# Reviewing a minibinder for an IS116/IS110/IS902 transposase domain

The starting design was a helical minibinder of 92 residues that laid its third and fourth helices against a helical surface of the target, a bacterial transposase IS116/IS110/IS902 C-terminal domain-containing protein. All structures and binding outcomes here were computed, and none was measured.

Target sequence: MRYPYEELLTVAGIGKILGITIMLETGDINRFPTVSDYSSYCRCVSSKKISNGKKKGEGNKKNGNKYLAWAYVEAANFMRRYSTPARSWHQRKASKTNKIVAIKALSNKIARACYFIIKDQKPFDPKKLFQ

Starting binder sequence: SMLLAMDEAFKEIRKIAKRAGSKGMMKYVNAFYEKRSEFKDPNAKLTKDELSEFIVIVYNLEKVVAKSDVLKEMKPLLDRVPEALLNYVLSQ

In silico complex, binder last:
């Protein structure tokens, strides 16, 4: 079974280069039993920007992947610039929070969508991203 | 090999970036050579993270070039690098 690289490229903001990173650093999607396991590994939900309470213990982000985190933030930045639904969603989220929290939240939505794109081997459905 | 293919492209990319006088482009050209120097064997087997380091450099260079007056000249050279990377990754 081939890796669903071309399906990843159907996401606005995931071009050839980011698609290579996602394929390479994700590997076999089945090592992530749930979508939340995957998004946590992408560090898309780990942006507790002001968590002054440093996590107890050392190495608190023990299984994160900085390259996936980077890739999904870059995809989110592209999507908010070139997709009207994504831009509107980002603006609404930013007004309730701030621009940094909003971009991380959008990147988390994209990572979660990509989990199912890879797992189900189906192209992106933009209608499902924002409902 | 992927490393040699990238070398060939970056040789010309560097000439164009220097001629353009772009500090932004040279930042990523220099980052490429810095990372490239870590691999003496042109057929070295790279880890996922090592490949991803090259990918980040290429991605950021493409962004700088996209806003530049040398895009037309640079794009065919840059397009060869993602193709080499993809071919390598798919061959693993």
């Amino acid at each position: 079974m081939r890796y669903p690289y071309e399906e990843l490229l159907t996401v606005a903001g995931i071009g050839k280069i980011l698609g290579i990173t996602i394929m390479l650093e994700t590997g076999d999607i089945n090592r992530f039993p749930t979508v939340s396991d995957y998004s946590s590994y992408c560090r898309c939900v780990s942006s507790k920007k002001i968590s002054n309470g440093k996590k107890k213990g050392e190495g608190n982000k023990k299984n994160g992947n900085k390259y996936l985190a980077w890739a999904y933030v870059e995809a989110a930045n592209f999507m908010r610039r070139y997709s009207t639904p994504a831009r509107s969603w980002h603006q609404r989220k930013a007004s309730k929070t701030n621009k940094i929290v909003a971009i991380k939240a959008l990147s988390n939505k994209i990572a979660r969508a990509c989990y199912f794109i890879i797992k189900d081997q189906k192209p992106f459905d933009p209608k499902k991203l924002f409902q | 090999s992927m490393l040699l293919a990238m070398d060939e492209a970056f040789k010309e990319i560097r000439k164009i970036a220097k001629r353009a006088g772009s500090k932004g482009m040279m930042k990523y050209v220099n980052a490429f050579y810095e990372k490239r120097s870590e691999f003496k064997d042109p057929n070295a087997k790279l880890t996922k993270d090592e490949l991803s380091e090259f990918i980040v450099i290429v991605y950021n260079l493409e962004k700088v070039v996209a806003k530049s007056d040398v895009l037309k000249e640079m794009k065919p050279l840059l397009d060869r690098v993602p193709e080499a990377l993809l071919n390598y990754v798919l061959s693993q």

Binder helix 3 ran from K48, beside target L24 and E25, past target Y67 to the binder's Y59 and K63, which both met target E74. Helix 4 placed P82, L86, V89 and L90 against a largely hydrophobic patch formed by target Y5, I17, I20, M23 and L24.

## Round 1: E83D

Binder E83, on helix 4, had no steady contact with the target. Predicted affinity was retained with E83D. The aspartate formed a salt bridge with target K16, and binder P82 also touched that lysine. Exposed charge pairs compete with water, which may be why this one added little. The starting design was kept.

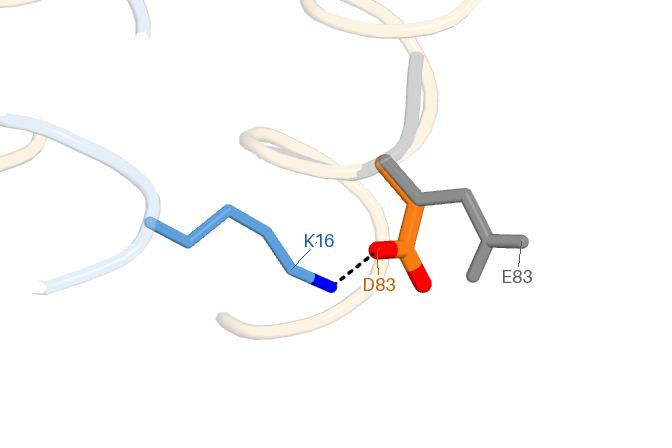
E83D beside target K16, with the old side chain gray, the new one orange and the target blue. The close-ups each come from a single predicted structure, whose polar contacts are dashed; the text follows the consensus of the predictions, so the two can differ.

## Round 2: Y59I

Binder Y59, on helix 3, lay against target I17, L18, W70 and E74 and hydrogen-bonded to E74. For Y59I, the model expected binding to fall sharply. Isoleucine reached only I17 and W70, while binder E53 lost target Y67 and binder E62 lost target I17. A short, branched side chain probably could not span the surface the ring had covered. Tyrosine stayed.

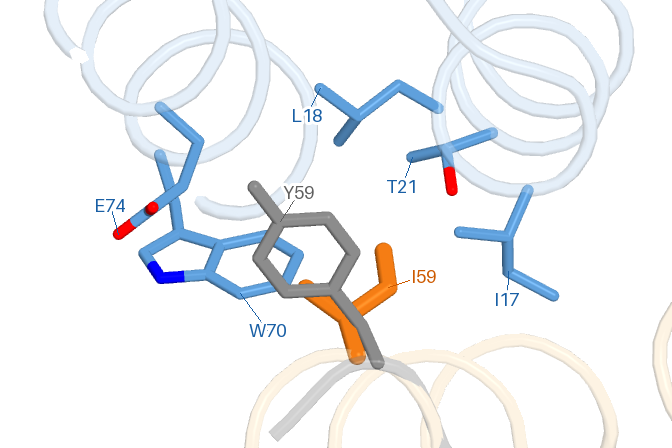
Y59I among target I17, L18, T21, W70 and E74.

## Round 3: Y59F

Y59F removed only the hydroxyl through which binder Y59 bonded to target E74. The mutation was judged likely to be neutral for binding. Phenylalanine preserved the packing against target I17, L18, W70 and E74, suggesting that the ring mattered more than the hydrogen bond. It was not adopted.

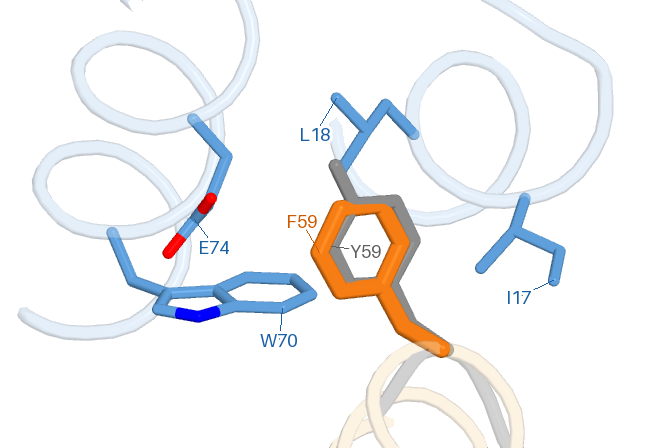
Y59F with target I17, L18, W70 and E74.

## Round 4: K48I

Binder K48, on helix 3, rested against target L24 and E25, close to the like charge of target R31. With K48I applied, binding was predicted to stay flat. Isoleucine kept the packing and removed the charge, while binder I55 gained target I17 and binder L90 lost target M23. Lysine's charge seemed to have little net value between an acid and a base. The starting design stood.

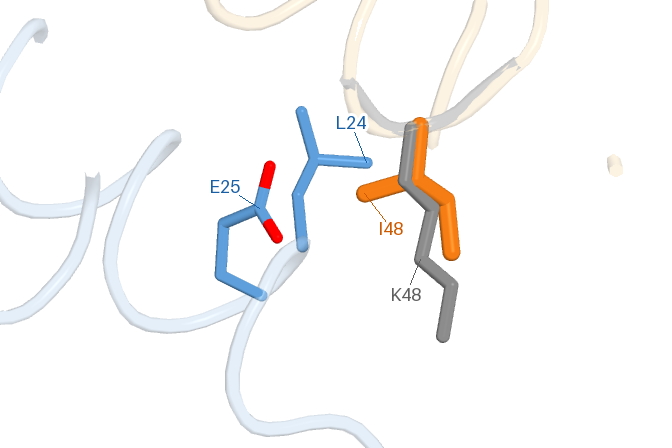
K48I next to target L24 and E25.

## Round 5: M6L+K48R

Binder M6, on helix 1, made no lasting target contact, whereas K48 touched target L24 and E25. The computed outcome of M6L+K48R was a gain in binding, and the pair became the best design so far.

L6 stayed off the interface. R48 kept the packing and added a salt bridge to target E25, though still near target R31. Binder V89 gained target M23, while binder E53 and E62 lost their hold on target Y67 and I17, respectively. Arginine's broad charged group may have suited E25, but an effect of L6 on the binder's fold could not be excluded.

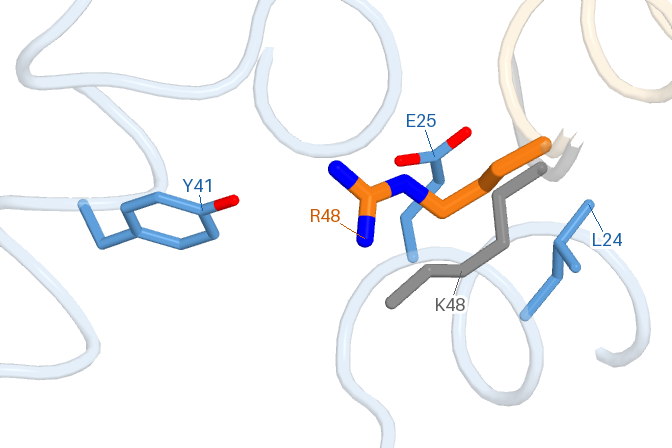
K48R with target L24, E25 and Y41.

## Round 6: Y59H

Y59H put a smaller, more polar ring where binder Y59 covered target I17, L18, W70 and E74. The model suggested that this left affinity lower than in the best design so far. Histidine kept those contacts, including the hydrogen bond to E74, and even reached target F78. The likely cost was burying a polar ring among hydrophobic side chains. The mutation was dropped.

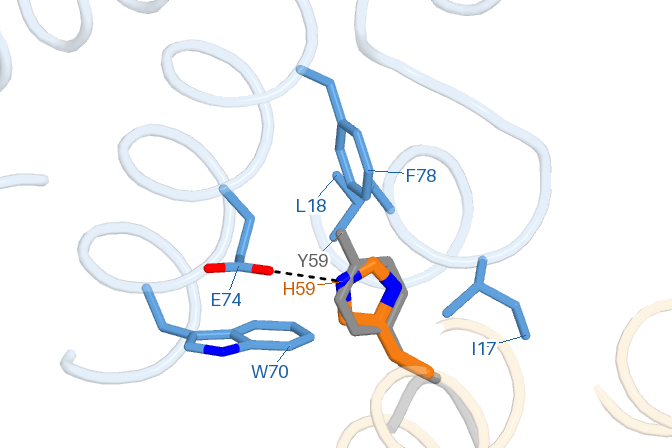
Y59H among target I17, L18, W70, E74 and F78.

## Round 7: R48M+L86V

Binder R48 touched target L24 and bridged to E25, and binder L86, on helix 4, lay against target Y5 and I20. Predicted affinity was greatly diminished with R48M+L86V, and the pair was discarded. Methionine kept only L24 and valine only I20. Binder L90 also lost target M23, although binder E53 and I55 gained contacts. Retreating from E25, from Y5 or from both could have caused the loss.

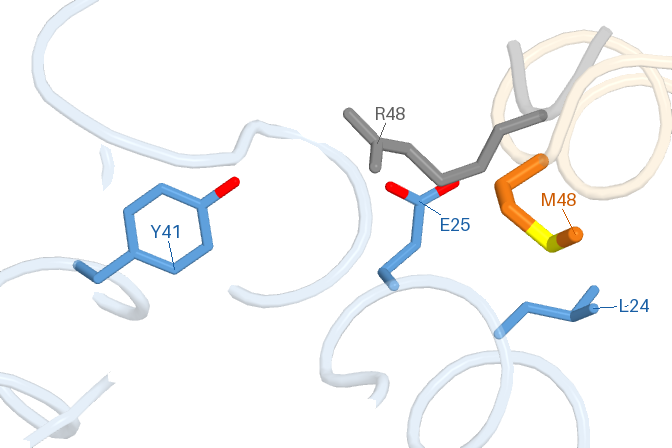
R48M beside target L24, E25 and Y41.

## Round 8: D49Y+P82F

Binder D49, on helix 3, touched target Y67, and binder P82, on helix 4, touched target K16 and I17. For D49Y+P82F, the model expected a steep fall in binding. Y49 still met Y67, F82 added target I20, and binder D79 paired with K16. However, binder L86 lost target Y5, binder V89 lost target M23, and binder K75 approached the like charge of K16. Helix 4 may have been shifted from its seat, though neither mutation was tested alone. Neither was kept.

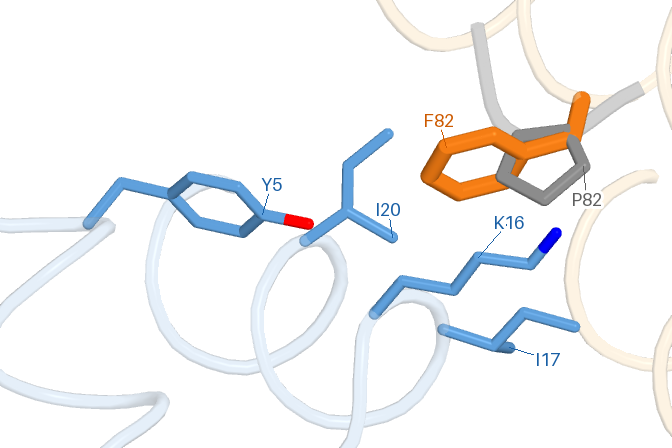
P82F with target Y5, K16, I17 and I20.

## Round 9: I55L

In the best design so far, I55 on helix 3 only grazed target I17, I20, T21 and L24. I55L was predicted to be beneficial for binding and was carried forward. Leucine settled against I17, I20 and T21, and binder D49 gained a hydrogen bond to target Y67. Since the two side chains are the same size, shape was the probable cause: leucine branches farther from the backbone, placing its bulk nearer the target.

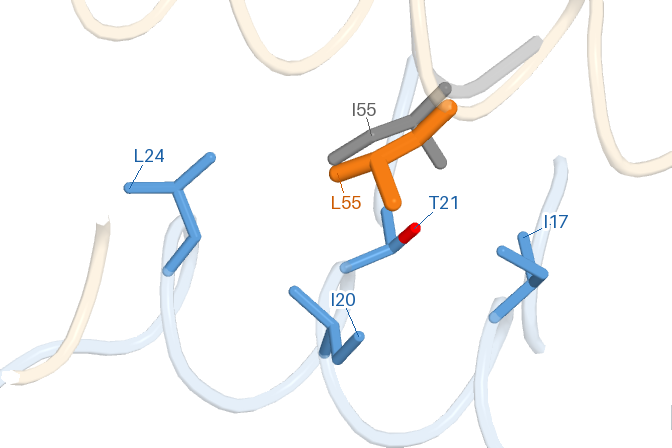
I55L facing target I17, I20, T21 and L24.

## Round 10: L51W+P82F

Binder L51, on helix 3, leaned on target L24, and binder P82 on target K16 and I17. The modelled outcome of L51W+P82F was a large loss of binding, so both were rejected. Tryptophan added target I20, and F82 kept proline's partners. Binder V58 lost target I17, binder L86 again lost target Y5, and the bond from binder D49 to target Y67 became a backbone hydrogen bond. Either ring might have propped neighbouring residues away from the target.

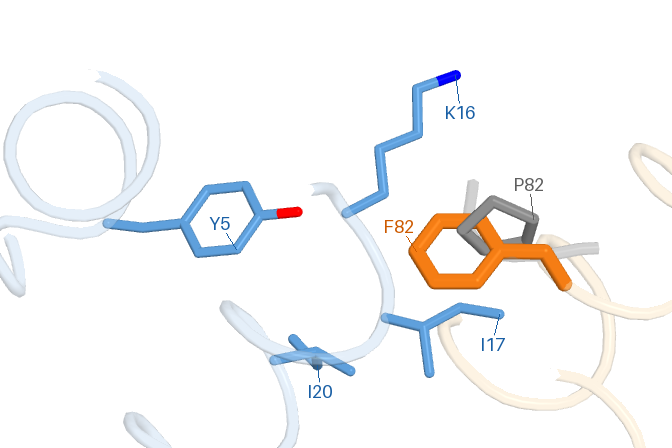
P82F near target Y5, K16, I17 and I20.

## Round 11: E53D+L86M

Binder E53, on helix 3, only brushed target Y67, while binder L86 sat against target Y5 and I20. The model suggested that E53D+L86M left affinity where it was. D53 packed against Y67 and hydrogen-bonded to it as binder D49 lost its own bond. M86 kept Y5 and I20 and took over target M23 from binder L90. Contacts seemed mostly to have changed hands, and the pair was not retained.

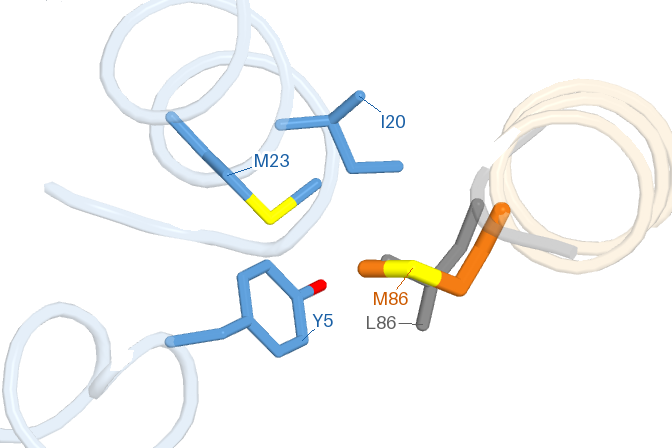
L86M with target Y5, I20 and M23.

## Round 12: D49E

Binder D49 lay against target Y67 and hydrogen-bonded to it. With D49E, computed affinity matched that of the best design so far. Glutamate kept the packing without the bond, and binder R48 was no longer close to target R31. Either the bond was worth little or these changes offset each other. Aspartate stayed.

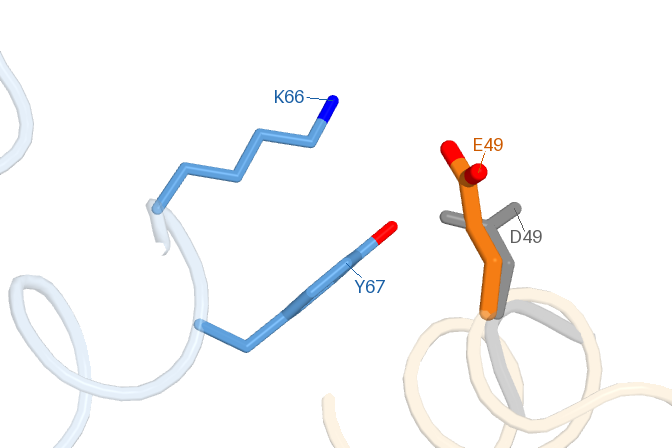
D49E beside target K66 and Y67.

## Round 13: R48S+P82Y

Binder R48 touched target L24 and paired with E25, while binder P82 met target K16 and I17. For R48S+P82Y, the model expected binding to hold. Serine kept only L24. Tyrosine kept proline's partners, added target I20 and hydrogen-bonded to target Y5, and the bond to target Y67 passed from binder D49 to E53.

Gains at position 82 may have balanced the lost salt bridge, or both effects may have been small. Unlike the P82F variants, this one preserved binder L86 against Y5, so a ring at 82 was not necessarily disruptive. The pair was not adopted.

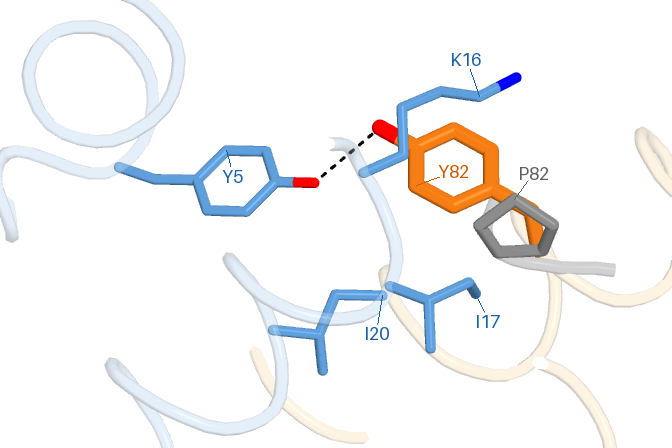
P82Y among target Y5, K16, I17 and I20.

## Round 14: L51T+V89T

Binder L51 touched target L24, and binder V89, on helix 4, touched target M23 and L24. L51T+V89T was predicted to be neutral for binding. Both threonines kept the same partners, perhaps by offering a methyl group to the target while leaving the hydroxyl accessible to water. The best design so far was unchanged.

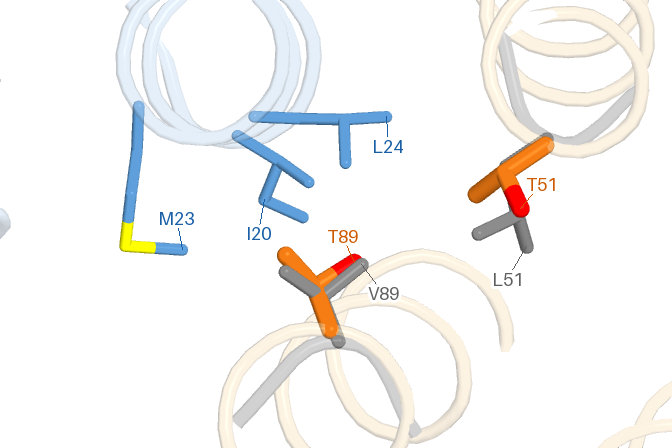
L51T and V89T with target I20, M23 and L24.

## Round 15: S52E+L55W

On helix 3, binder S52 hydrogen-bonded to target E25 and touched Y67, while binder L55 fitted against target I17, I20 and T21. With S52E+L55W applied, binding was predicted to go down drastically. The model could not place the binder reliably, so no new contacts could be read. Glutamate may have repelled E25, and tryptophan may have been too large for leucine's space. Both were discarded.

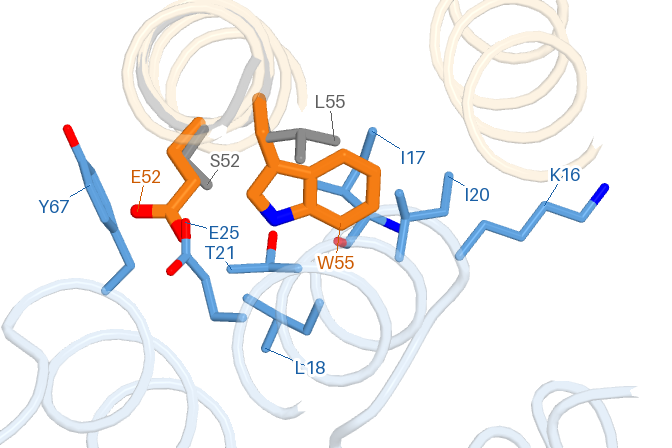
S52E+L55W laid onto the earlier design's pose, with target K16, I17, L18, I20, T21, E25 and Y67.

## Round 16: P82E

Binder P82, which rested on target K16 and I17, was now mutated alone. The predicted outcome of P82E was no real change in binding. Glutamate kept both contacts and formed a salt bridge with K16, and binder V89 gained target I20. As with E83D, pairing with this lysine apparently did little more than repay the cost of shedding water. Proline stayed.

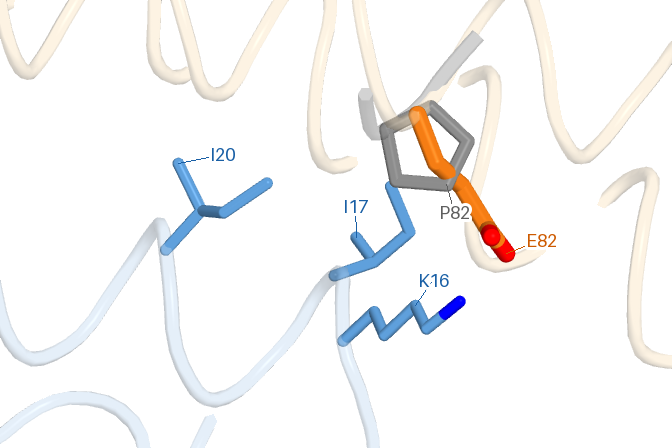
P82E next to target K16, I17 and I20.

## Round 17: E62D

Binder E62, on helix 3, made only glancing contact with target I17. The model suggested that E62D left affinity much as before. Aspartate sat more steadily against I17, but an acid probably had little to offer a hydrophobic partner. The mutation was not kept.

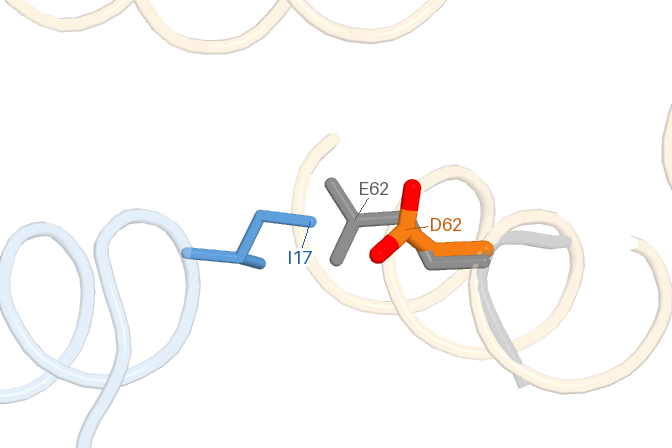
E62D beside target I17.

## Round 18: E53L+L90M

Binder E53 scarcely reached target Y67, and binder L90, on helix 4, touched target M23. Predicted affinity was retained with E53L+L90M. Leucine likewise only skimmed Y67, and methionine kept the contact with M23, consistent with tolerant positions at the rim of the interface. Neither mutation was carried forward.

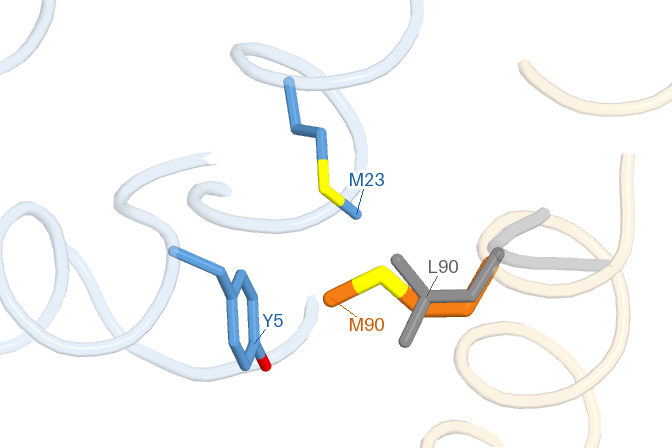
L90M with target Y5 and M23.

## The final design: M6L+K48R+I55L

The best design overall combined the mutations of rounds 5 and 9. It was predicted to bind far better than the starting design, and its interface was modelled with confidence.

Final binder sequence: SMLLALDEAFKEIRKIAKRAGSKGMMKYVNAFYEKRSEFKDPNAKLTRDELSEFLVIVYNLEKVVAKSDVLKEMKPLLDRVPEALLNYVLSQ

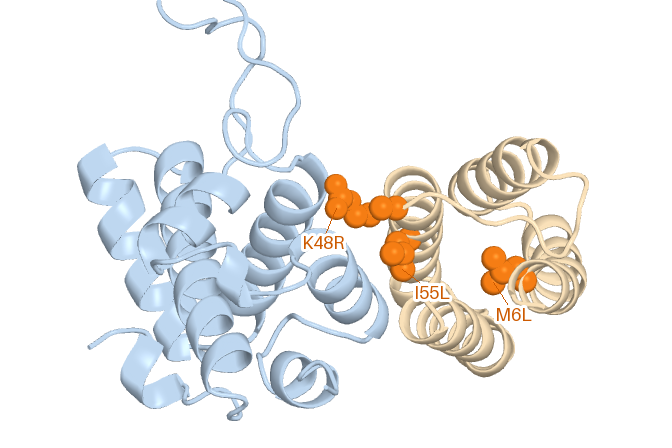
The final complex, with the target pale blue, the binder pale orange and the side chains of M6L, K48R and I55L as orange spheres.

## What the target wants from a binder

The predictions favored well-fitted hydrophobic packing from helix 3. Binder position 59 did best with tyrosine or phenylalanine across target I17, L18, W70 and E74, and its hydrogen bond was dispensable. Position 55 preferred leucine against target I17, I20 and T21, the only gain traced to a single mutation. Arginine at 48 paired with target E25, although its benefit was never separated from M6L. Binder S52, V56 and K63 met target E25, W70 and E74, respectively, but were never varied alone.

On helix 4, the predictions favored leucine or methionine at 86, long enough to reach target Y5. That contact vanished in the large losses of rounds 7, 8 and 10, all involving paired mutations. Binder positions 49, 51, 53, 62, 89 and 90 tolerated modest changes, and new salt bridges to target K16 brought no predicted gain.

The model disfavored a short aliphatic side chain or a polar ring at 59. It also disfavored the combinations R48M+L86V and S52E+L55W, and phenylalanine at 82 together with a bulky aromatic residue at 49 or 51.